# Designing an antibody against an HMA domain-containing protein

The target was an HMA domain-containing protein from Gammaproteobacteria: MNTLHFYVNSDIDADRLTFVKADLMAMSHVRNVEIGKGSPRELMIDVDEHSNMTMSLLDHLNDVGLKAEISYS

The starting antibody Fv, numbered sequentially along each chain, was: VH: EVQLVESGGGLVQPGGSLRLSCATSGFTFDNPPMSWVRQPPGKALEWLGFIYSGTDGSTTEYSASVKGRFSISRDNSQSILYLQMNTLRAEDSATYYCARTGQEPPKKDYWGQGTSVTVSS VL: DIVMTQSPSSLAVSAGEKVTMSCKSSQSLAIPNTGKNFLAWYQQKPGQSPKLLIYWASTRYSGVPDRFTGSGSGTDFTLTINGVQAEDLAVYYCKQSYSFTTFGGGTKLELK

Predicted complex (target, then binder):
Amino acid sequence: MNTLHFYVNSDIDADRLTFVKADLMAMSHVRNVEIGKGSPRELMIDVDEHSNMTMSLLDHLNDVGLKAEISYS
Amino acid sequence: EVQLVESGGGLVQPGGSLRLSCATSGFTFDNPPMSWVRQPPGKALEWLGFIYSGTDGSTTEYSASVKGRFSISRDNSQSILYLQMNTLRAEDSATYYCARTGQEPPKKDYWGQGTSVTVSS
Amino acid sequence: DIVMTQSPSSLAVSAGEKVTMSCKSSQSLAIPNTGKNFLAWYQQKPGQSPKLLIYWASTRYSGVPDRFTGSGSGTDFTLTINGVQAEDLAVYYCKQSYSFTTFGGGTKLELK
């Protein structure tokens, strides 16, 4: 289990967050999605080991308008 | 059956504080995001903020009109949502609702009956 | 913040008539690549809490009569009541949740 970290725009309402969480959970190899505290908003996505999901998740998050960036901390 | 019941409203002087409660029932084994919304008499609805629970604790966000004065918290063991209101002003006079409005399928939309807050000398 | 503008502010109709009301947003409410719009319509009868009518701009919530129809996309949205009934006396609010939730100012429906 690897946890990937992304920053997304922080002005997202709970309604949109619950949609995004459900949408991400439907993707292959995604096991959990957590919403972090702070600004910018952090998403923590648990994926299967060796799934190599970082770029596909980044592309998906940006495709649905979340202005996502990889968090390297 | 899902129920949301607000309480704790009343009359308070400007500069005072008040804590509202929202007792929730019928939410099986989840901690959905919850919101507070207010409505001054005869005026439109105004969203105040939400609380979203994760494994590392809760994330909260607030509208600019209340940020720094209001705080949202949740007691998951008792299924109670709170709104702590500090430094109250006359323009905070309203009916206060708690709500669950998330877009997780299937769609669920639940509101309490509201509790009235009047800020007046 | 996304500003939601409703029109008209009030209207009066006879029972059985068709009613149309408008909601406009200052930014698009569409999620890119999905066709989904984060726009909902709420009904609030006097002395009651808001009740959801329409979400995703055009999807009726459970239990909502089919005389209520939502349409539109992007920044322009419409609620239509086809054959107004006496129990439809209420204020109608549009709500966006693409960003932090904001509501329109409401359209008050009266029966003459």

All structures and binding outcomes here are a computer model's predictions, not measurements.

## Light I31W

Light I31, in CDR-L1, rested against the target's helical F19 and V64. With tryptophan there, predicted binding was greatly reduced. The ring kept both contacts and added target R16 and V20, but its bulk probably strained the fit.

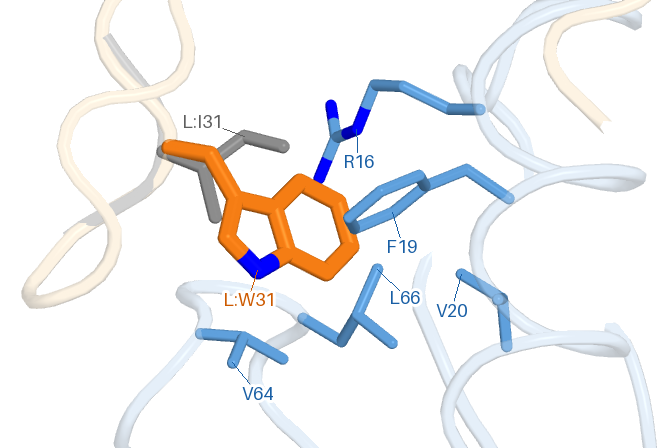
Light I31W, with the old side chain gray, the new one orange and target R16, F19, V20 and V64 blue. The close-ups each come from a single predicted structure, whose polar contacts are dashed; the discussion ignores those that don't recur across predictions.

## Heavy F50V

Heavy F50, in CDR-H2, lay against target D13, A14 and L17. The valine design ranked far lower. Valine only grazed A14, and hydrogen bonds to target G36 and T18 disappeared elsewhere, suggesting that the large ring helped seat the target.

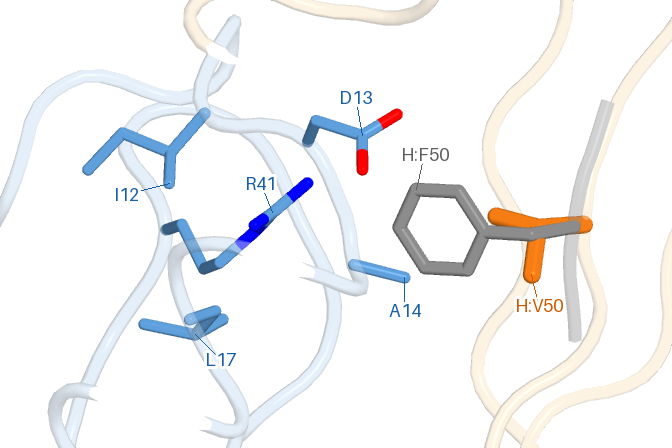
Heavy F50V beside target D13, A14 and L17.

## Light K95T

Light K95, in CDR-L3, formed a salt bridge with target D15. Threonine left predicted binding essentially unchanged, and the parent sequence stayed. The bridge vanished, but new packing by heavy T101 and P106 on the target's helix may have compensated.

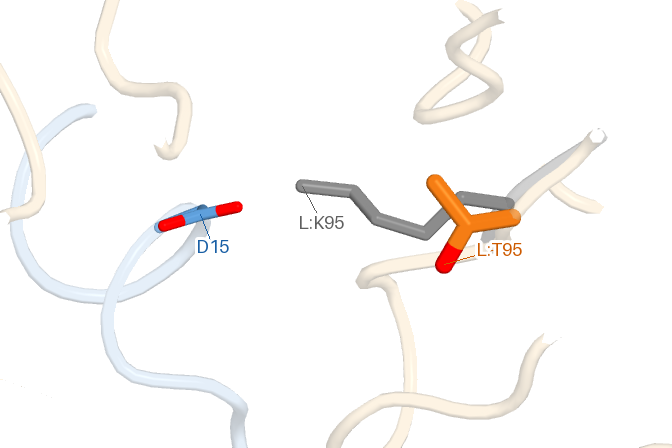
Light K95T near target D15.

## Heavy Y52F, light N33G and light T59N

Heavy Y52, in CDR-H2, touched target L17 and I35, light N33 hydrogen-bonded to target D63's backbone, and light T59 had no stable partner. Together the changes reduced predicted binding. Heavy F52 met target T18 and I35, light G33 only brushed D63, and light N59 remained uninvolved. The lost hydrogen bond may have mattered, though no change was isolated.

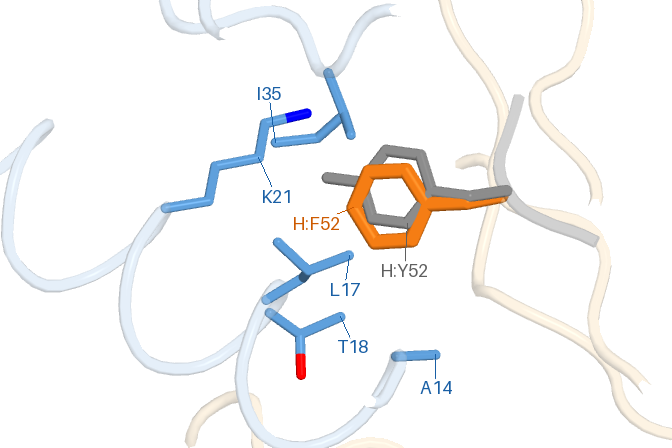
Heavy Y52F among target L17, T18 and I35.

## Heavy F50E

This design put glutamate in place of the ring covering target D13, A14 and L17. The predicted effect was strongly negative, and the complex could not be modelled reliably. A carboxylate probably suited neither the nonpolar patch nor the acidic D13.

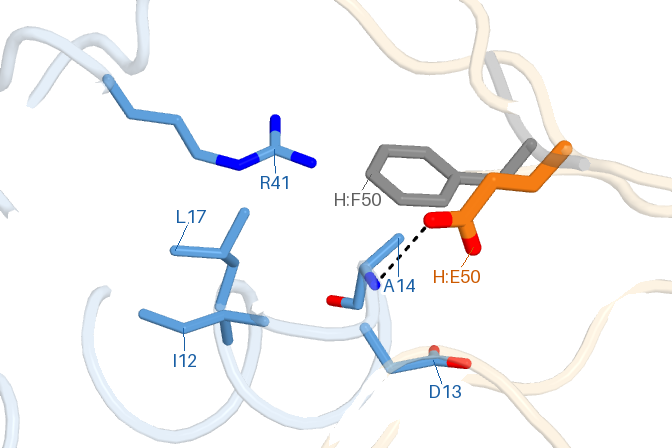
Heavy F50E with target D13, A14 and L17.

## Heavy G57R, Q103E and K107Q

Heavy G57, in CDR-H2, skimmed target K37. In CDR-H3, Q103 touched target D15 and F19 and hydrogen-bonded through its backbone to T18, while K107 had no lasting contact. The modelled interface improved, and this design became the parent sequence.

Heavy E103 kept those contacts and added a backbone-to-backbone hydrogen bond with target D15, despite their like charges. Heavy R57 and Q107 found no stable partners, while heavy Y52 gained target A14 and heavy T59 packed against target G36 and K37. The loops may have settled better, but no single change could be credited.

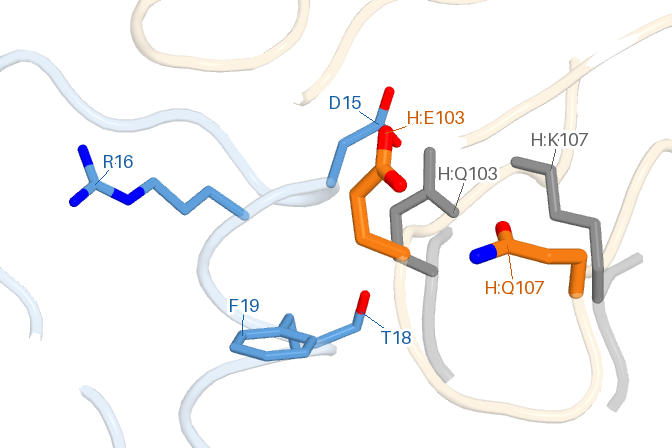
Heavy Q103E and K107Q with target D15, T18 and F19.

## Heavy N31D

Heavy N31, in CDR-H1, had no regular target contact. With aspartate, the design ranked lower, even though it gained a salt bridge to target K21. Exposed charge pairs often barely repay the cost of shedding water, and light F100 also lost contact with target D13.

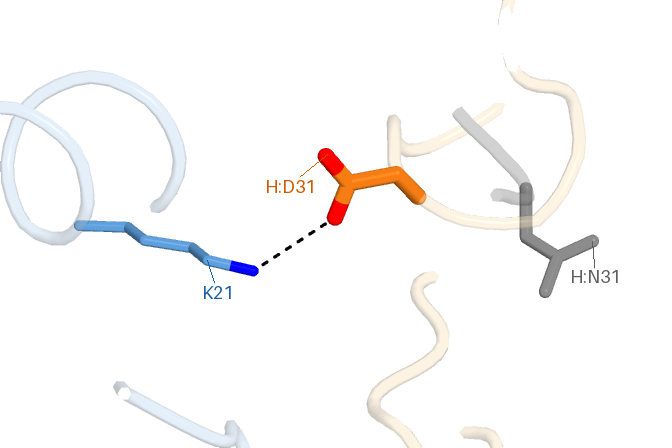
Heavy N31D and target K21.

## Heavy Y52V, heavy E104Q and light S97H

Heavy Y52 contacted target A14, L17 and I35, heavy E104 met target T18 through packing and a backbone hydrogen bond, and light S97 sat against target D15. Predicted binding fell sharply with the three changes. No trustworthy binding arrangement emerged, leaving the cause unresolved.

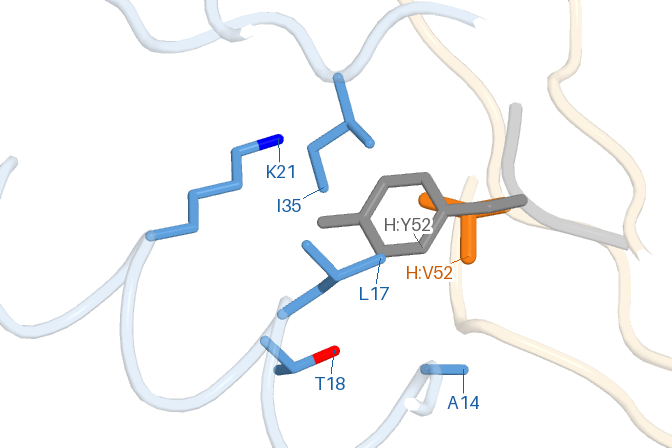
Heavy Y52V with target A14, L17 and I35.

## Light P32L

Light P32, in CDR-L1, nestled against target V64 and G65. With leucine, the modelled interface deteriorated badly. The new side chain only skimmed target D63 and V64, so proline's compact, rigid ring had probably shaped the loop to this surface.

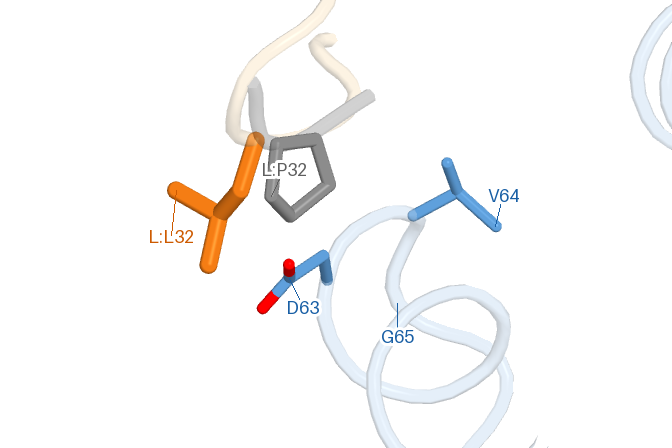
Light P32L beside target D63, V64 and G65.

## Heavy G54T, light F38V and light T101N

Heavy G54 grazed target E34, light F38 lay against target R16 and F19, and light T101 made backbone and side-chain hydrogen bonds to target D13. The combination was expected to hurt greatly, and its placement on the target was uncertain. Less aromatic packing, altered hydrogen bonding or lost glycine flexibility could each have contributed.

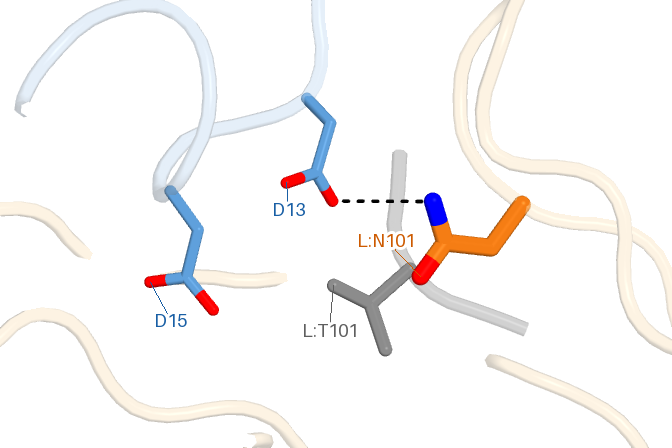
Light T101N near target D13 and D15.

## Heavy E104H

Heavy E104, in CDR-H3, leaned on target T18 and hydrogen-bonded to it through the backbone. Histidine reduced predicted binding. It touched target T18 and F19, but that bond was lost, as was heavy E103's backbone bond to target D15. The ring may have shifted the loop.

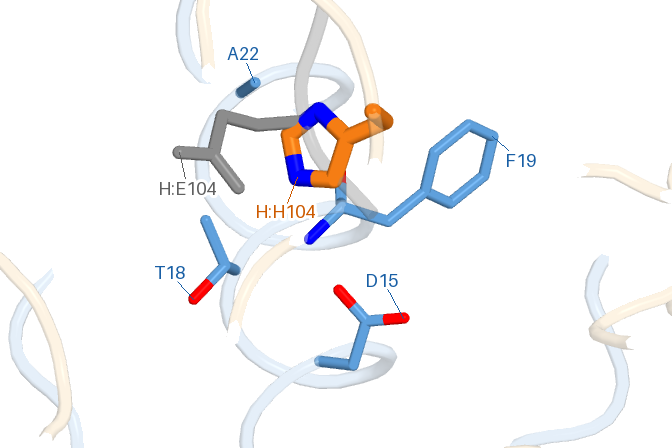
Heavy E104H beside target T18 and F19.

## Light I31P

In this parent sequence, light I31 touched target R16. The predicted effect of proline was strongly negative. It contacted target V64 instead, while light P32 lost its hold on V64 and G65. Consecutive prolines probably distorted a loop that had not accommodated tryptophan either.

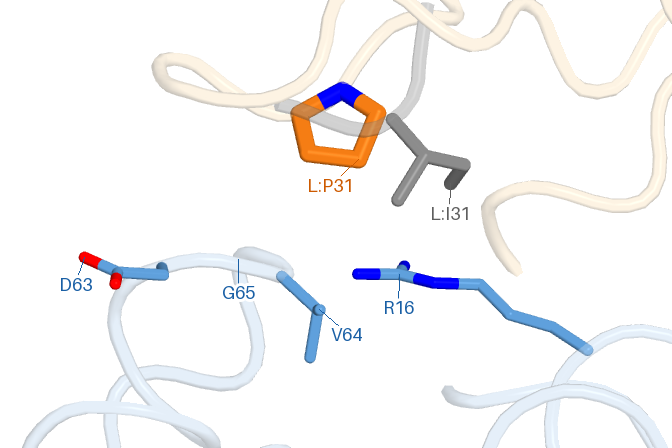
Light I31P with target R16, V64 and G65.

## Heavy N31D, Y52F and T55E

Heavy N31 had no steady partner, heavy Y52 touched target A14, L17 and I35, and heavy T55 made two hydrogen bonds to target E34. This design ranked lower. Heavy D31 paired with target K21, heavy F52 added target T18, and heavy E55 kept only the backbone bond while placing its charge near E34's. Repulsion was plausible, but N31D alone had already been expected to hurt.

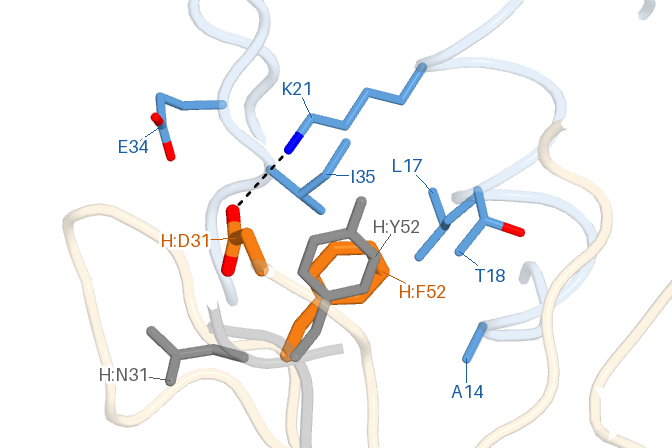
Heavy Y52F and N31D with target A14, L17, T18, K21 and I35.

## Heavy T55N

Heavy T55, in CDR-H2, hydrogen-bonded to target E34 through both backbone and side chain. With asparagine, predicted binding was about the same, and the parent sequence was retained. The backbone bond survived and packing replaced the other, suggesting that the side-chain bond was dispensable.

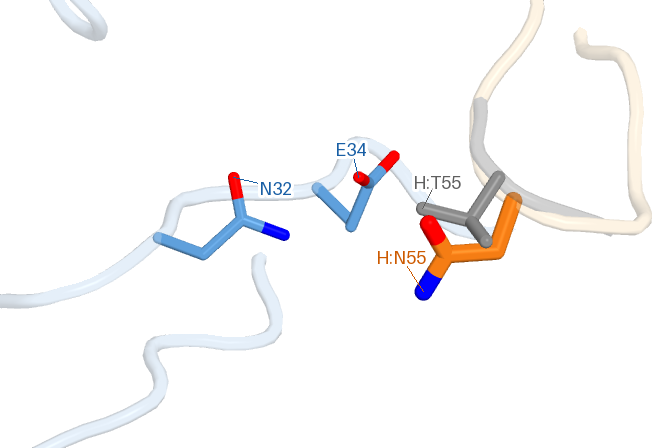
Heavy T55N beside target E34.

## Light S97W

Light S97, in CDR-L3, sat against target D15. The tryptophan design ranked far lower. It still touched D15, but heavy E103 lost its bond there, and heavy P33 and Y52 lost packing on the same helix. The ring probably crowded a space suited to a small residue.

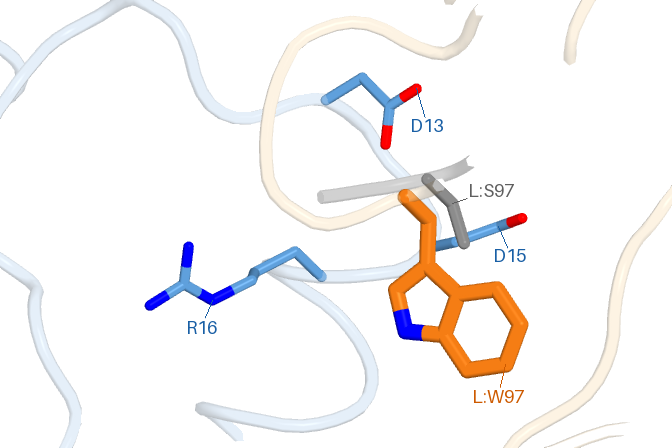
Light S97W among target D13, D15 and R16.

## Heavy K108M

Heavy K108, in CDR-H3, had no persistent target contact. Methionine improved predicted binding and entered the parent sequence. It scarcely reached target D15, but heavy T101 gained packing on target D15 and T18, and heavy T59 hydrogen-bonded to target R41. The benefit was probably indirect, perhaps through loop shape.

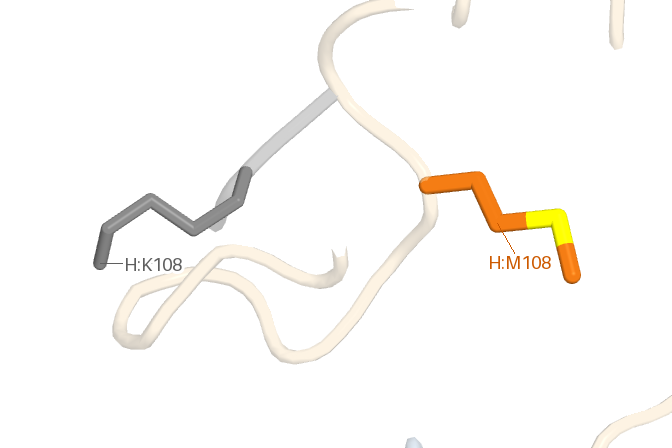
Heavy K108M, with the old binder overlaid on the new pose and no target residue near enough to draw.

## Heavy Y52L

Heavy Y52 spanned target A14 and L17 in the helix and I35 in a strand. Leucine was expected to help and was carried forward. It kept A14 and I35, while heavy D56 gained a salt bridge to target K21, plus packing on I35 and a hydrogen bond to its backbone. Heavy T55 and T59 lost their bonds to target E34 and R41. The smaller side chain may have let CDR-H2 resettle; valine, smaller still, had appeared only alongside other changes.

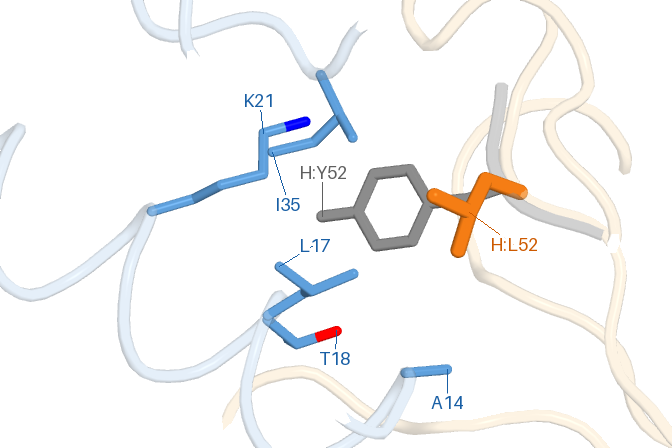
Heavy Y52L with target A14, L17, K21 and I35.

## The resulting sequence

The best design carried heavy Y52L, G57R, Q103E, K107Q and K108M, with the light chain unaltered. It ranked far higher than the start, and its interface was predicted with confidence.

Its sequence was: VH: EVQLVESGGGLVQPGGSLRLSCATSGFTFDNPPMSWVRQPPGKALEWLGFILSGTDRSTTEYSASVKGRFSISRDNSQSILYLQMNTLRAEDSATYYCARTGEEPPQMDYWGQGTSVTVSS VL: DIVMTQSPSSLAVSAGEKVTMSCKSSQSLAIPNTGKNFLAWYQQKPGQSPKLLIYWASTRYSGVPDRFTGSGSGTDFTLTINGVQAEDLAVYYCKQSYSFTTFGGGTKLELK

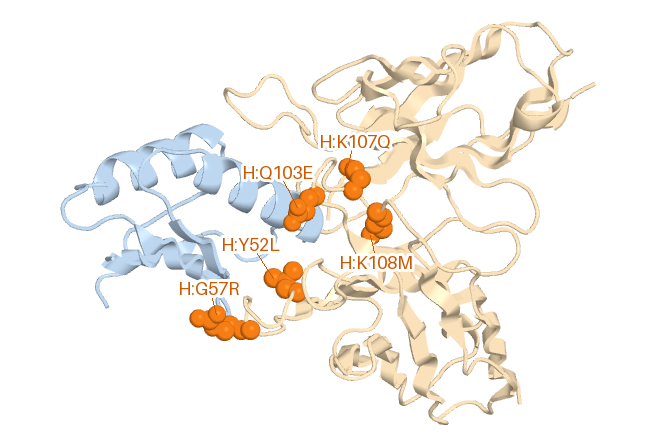
The whole final complex, with the target pale blue, the binder pale orange and side chains that differ from the start as orange spheres.

## What this target wants from a binder

The predictions favored well-fitted nonpolar side chains around the target's A14–F19 helical stretch: phenylalanine at heavy 50 over D13 and A14, and leucine at heavy 52 between A14 and I35. They also favored isoleucine at light 31 and proline at light 32 against target V64. Light F38 and W56 and heavy P106 helped cover target F19, though none was changed alone.

Polar contacts completed the modelled interface. Light residues 97–101 engaged target D11–R16 with side-chain and backbone hydrogen bonds, and small serine was preferred to tryptophan at light 97. Heavy D56, R57 and E61 paired with target K21, E34 and R41, respectively, although their separate contributions were untested. Methionine was favored over lysine at heavy 108, while light 95 and heavy 55 tolerated other small polar residues.

The predictions argued against tryptophan or proline at light 31, leucine at light 32, a small or acidic residue at heavy 50, histidine at heavy 104 and aspartate at heavy 31. An extra contact or salt bridge did not guarantee better predicted binding; how the surrounding loops fitted appeared to matter more.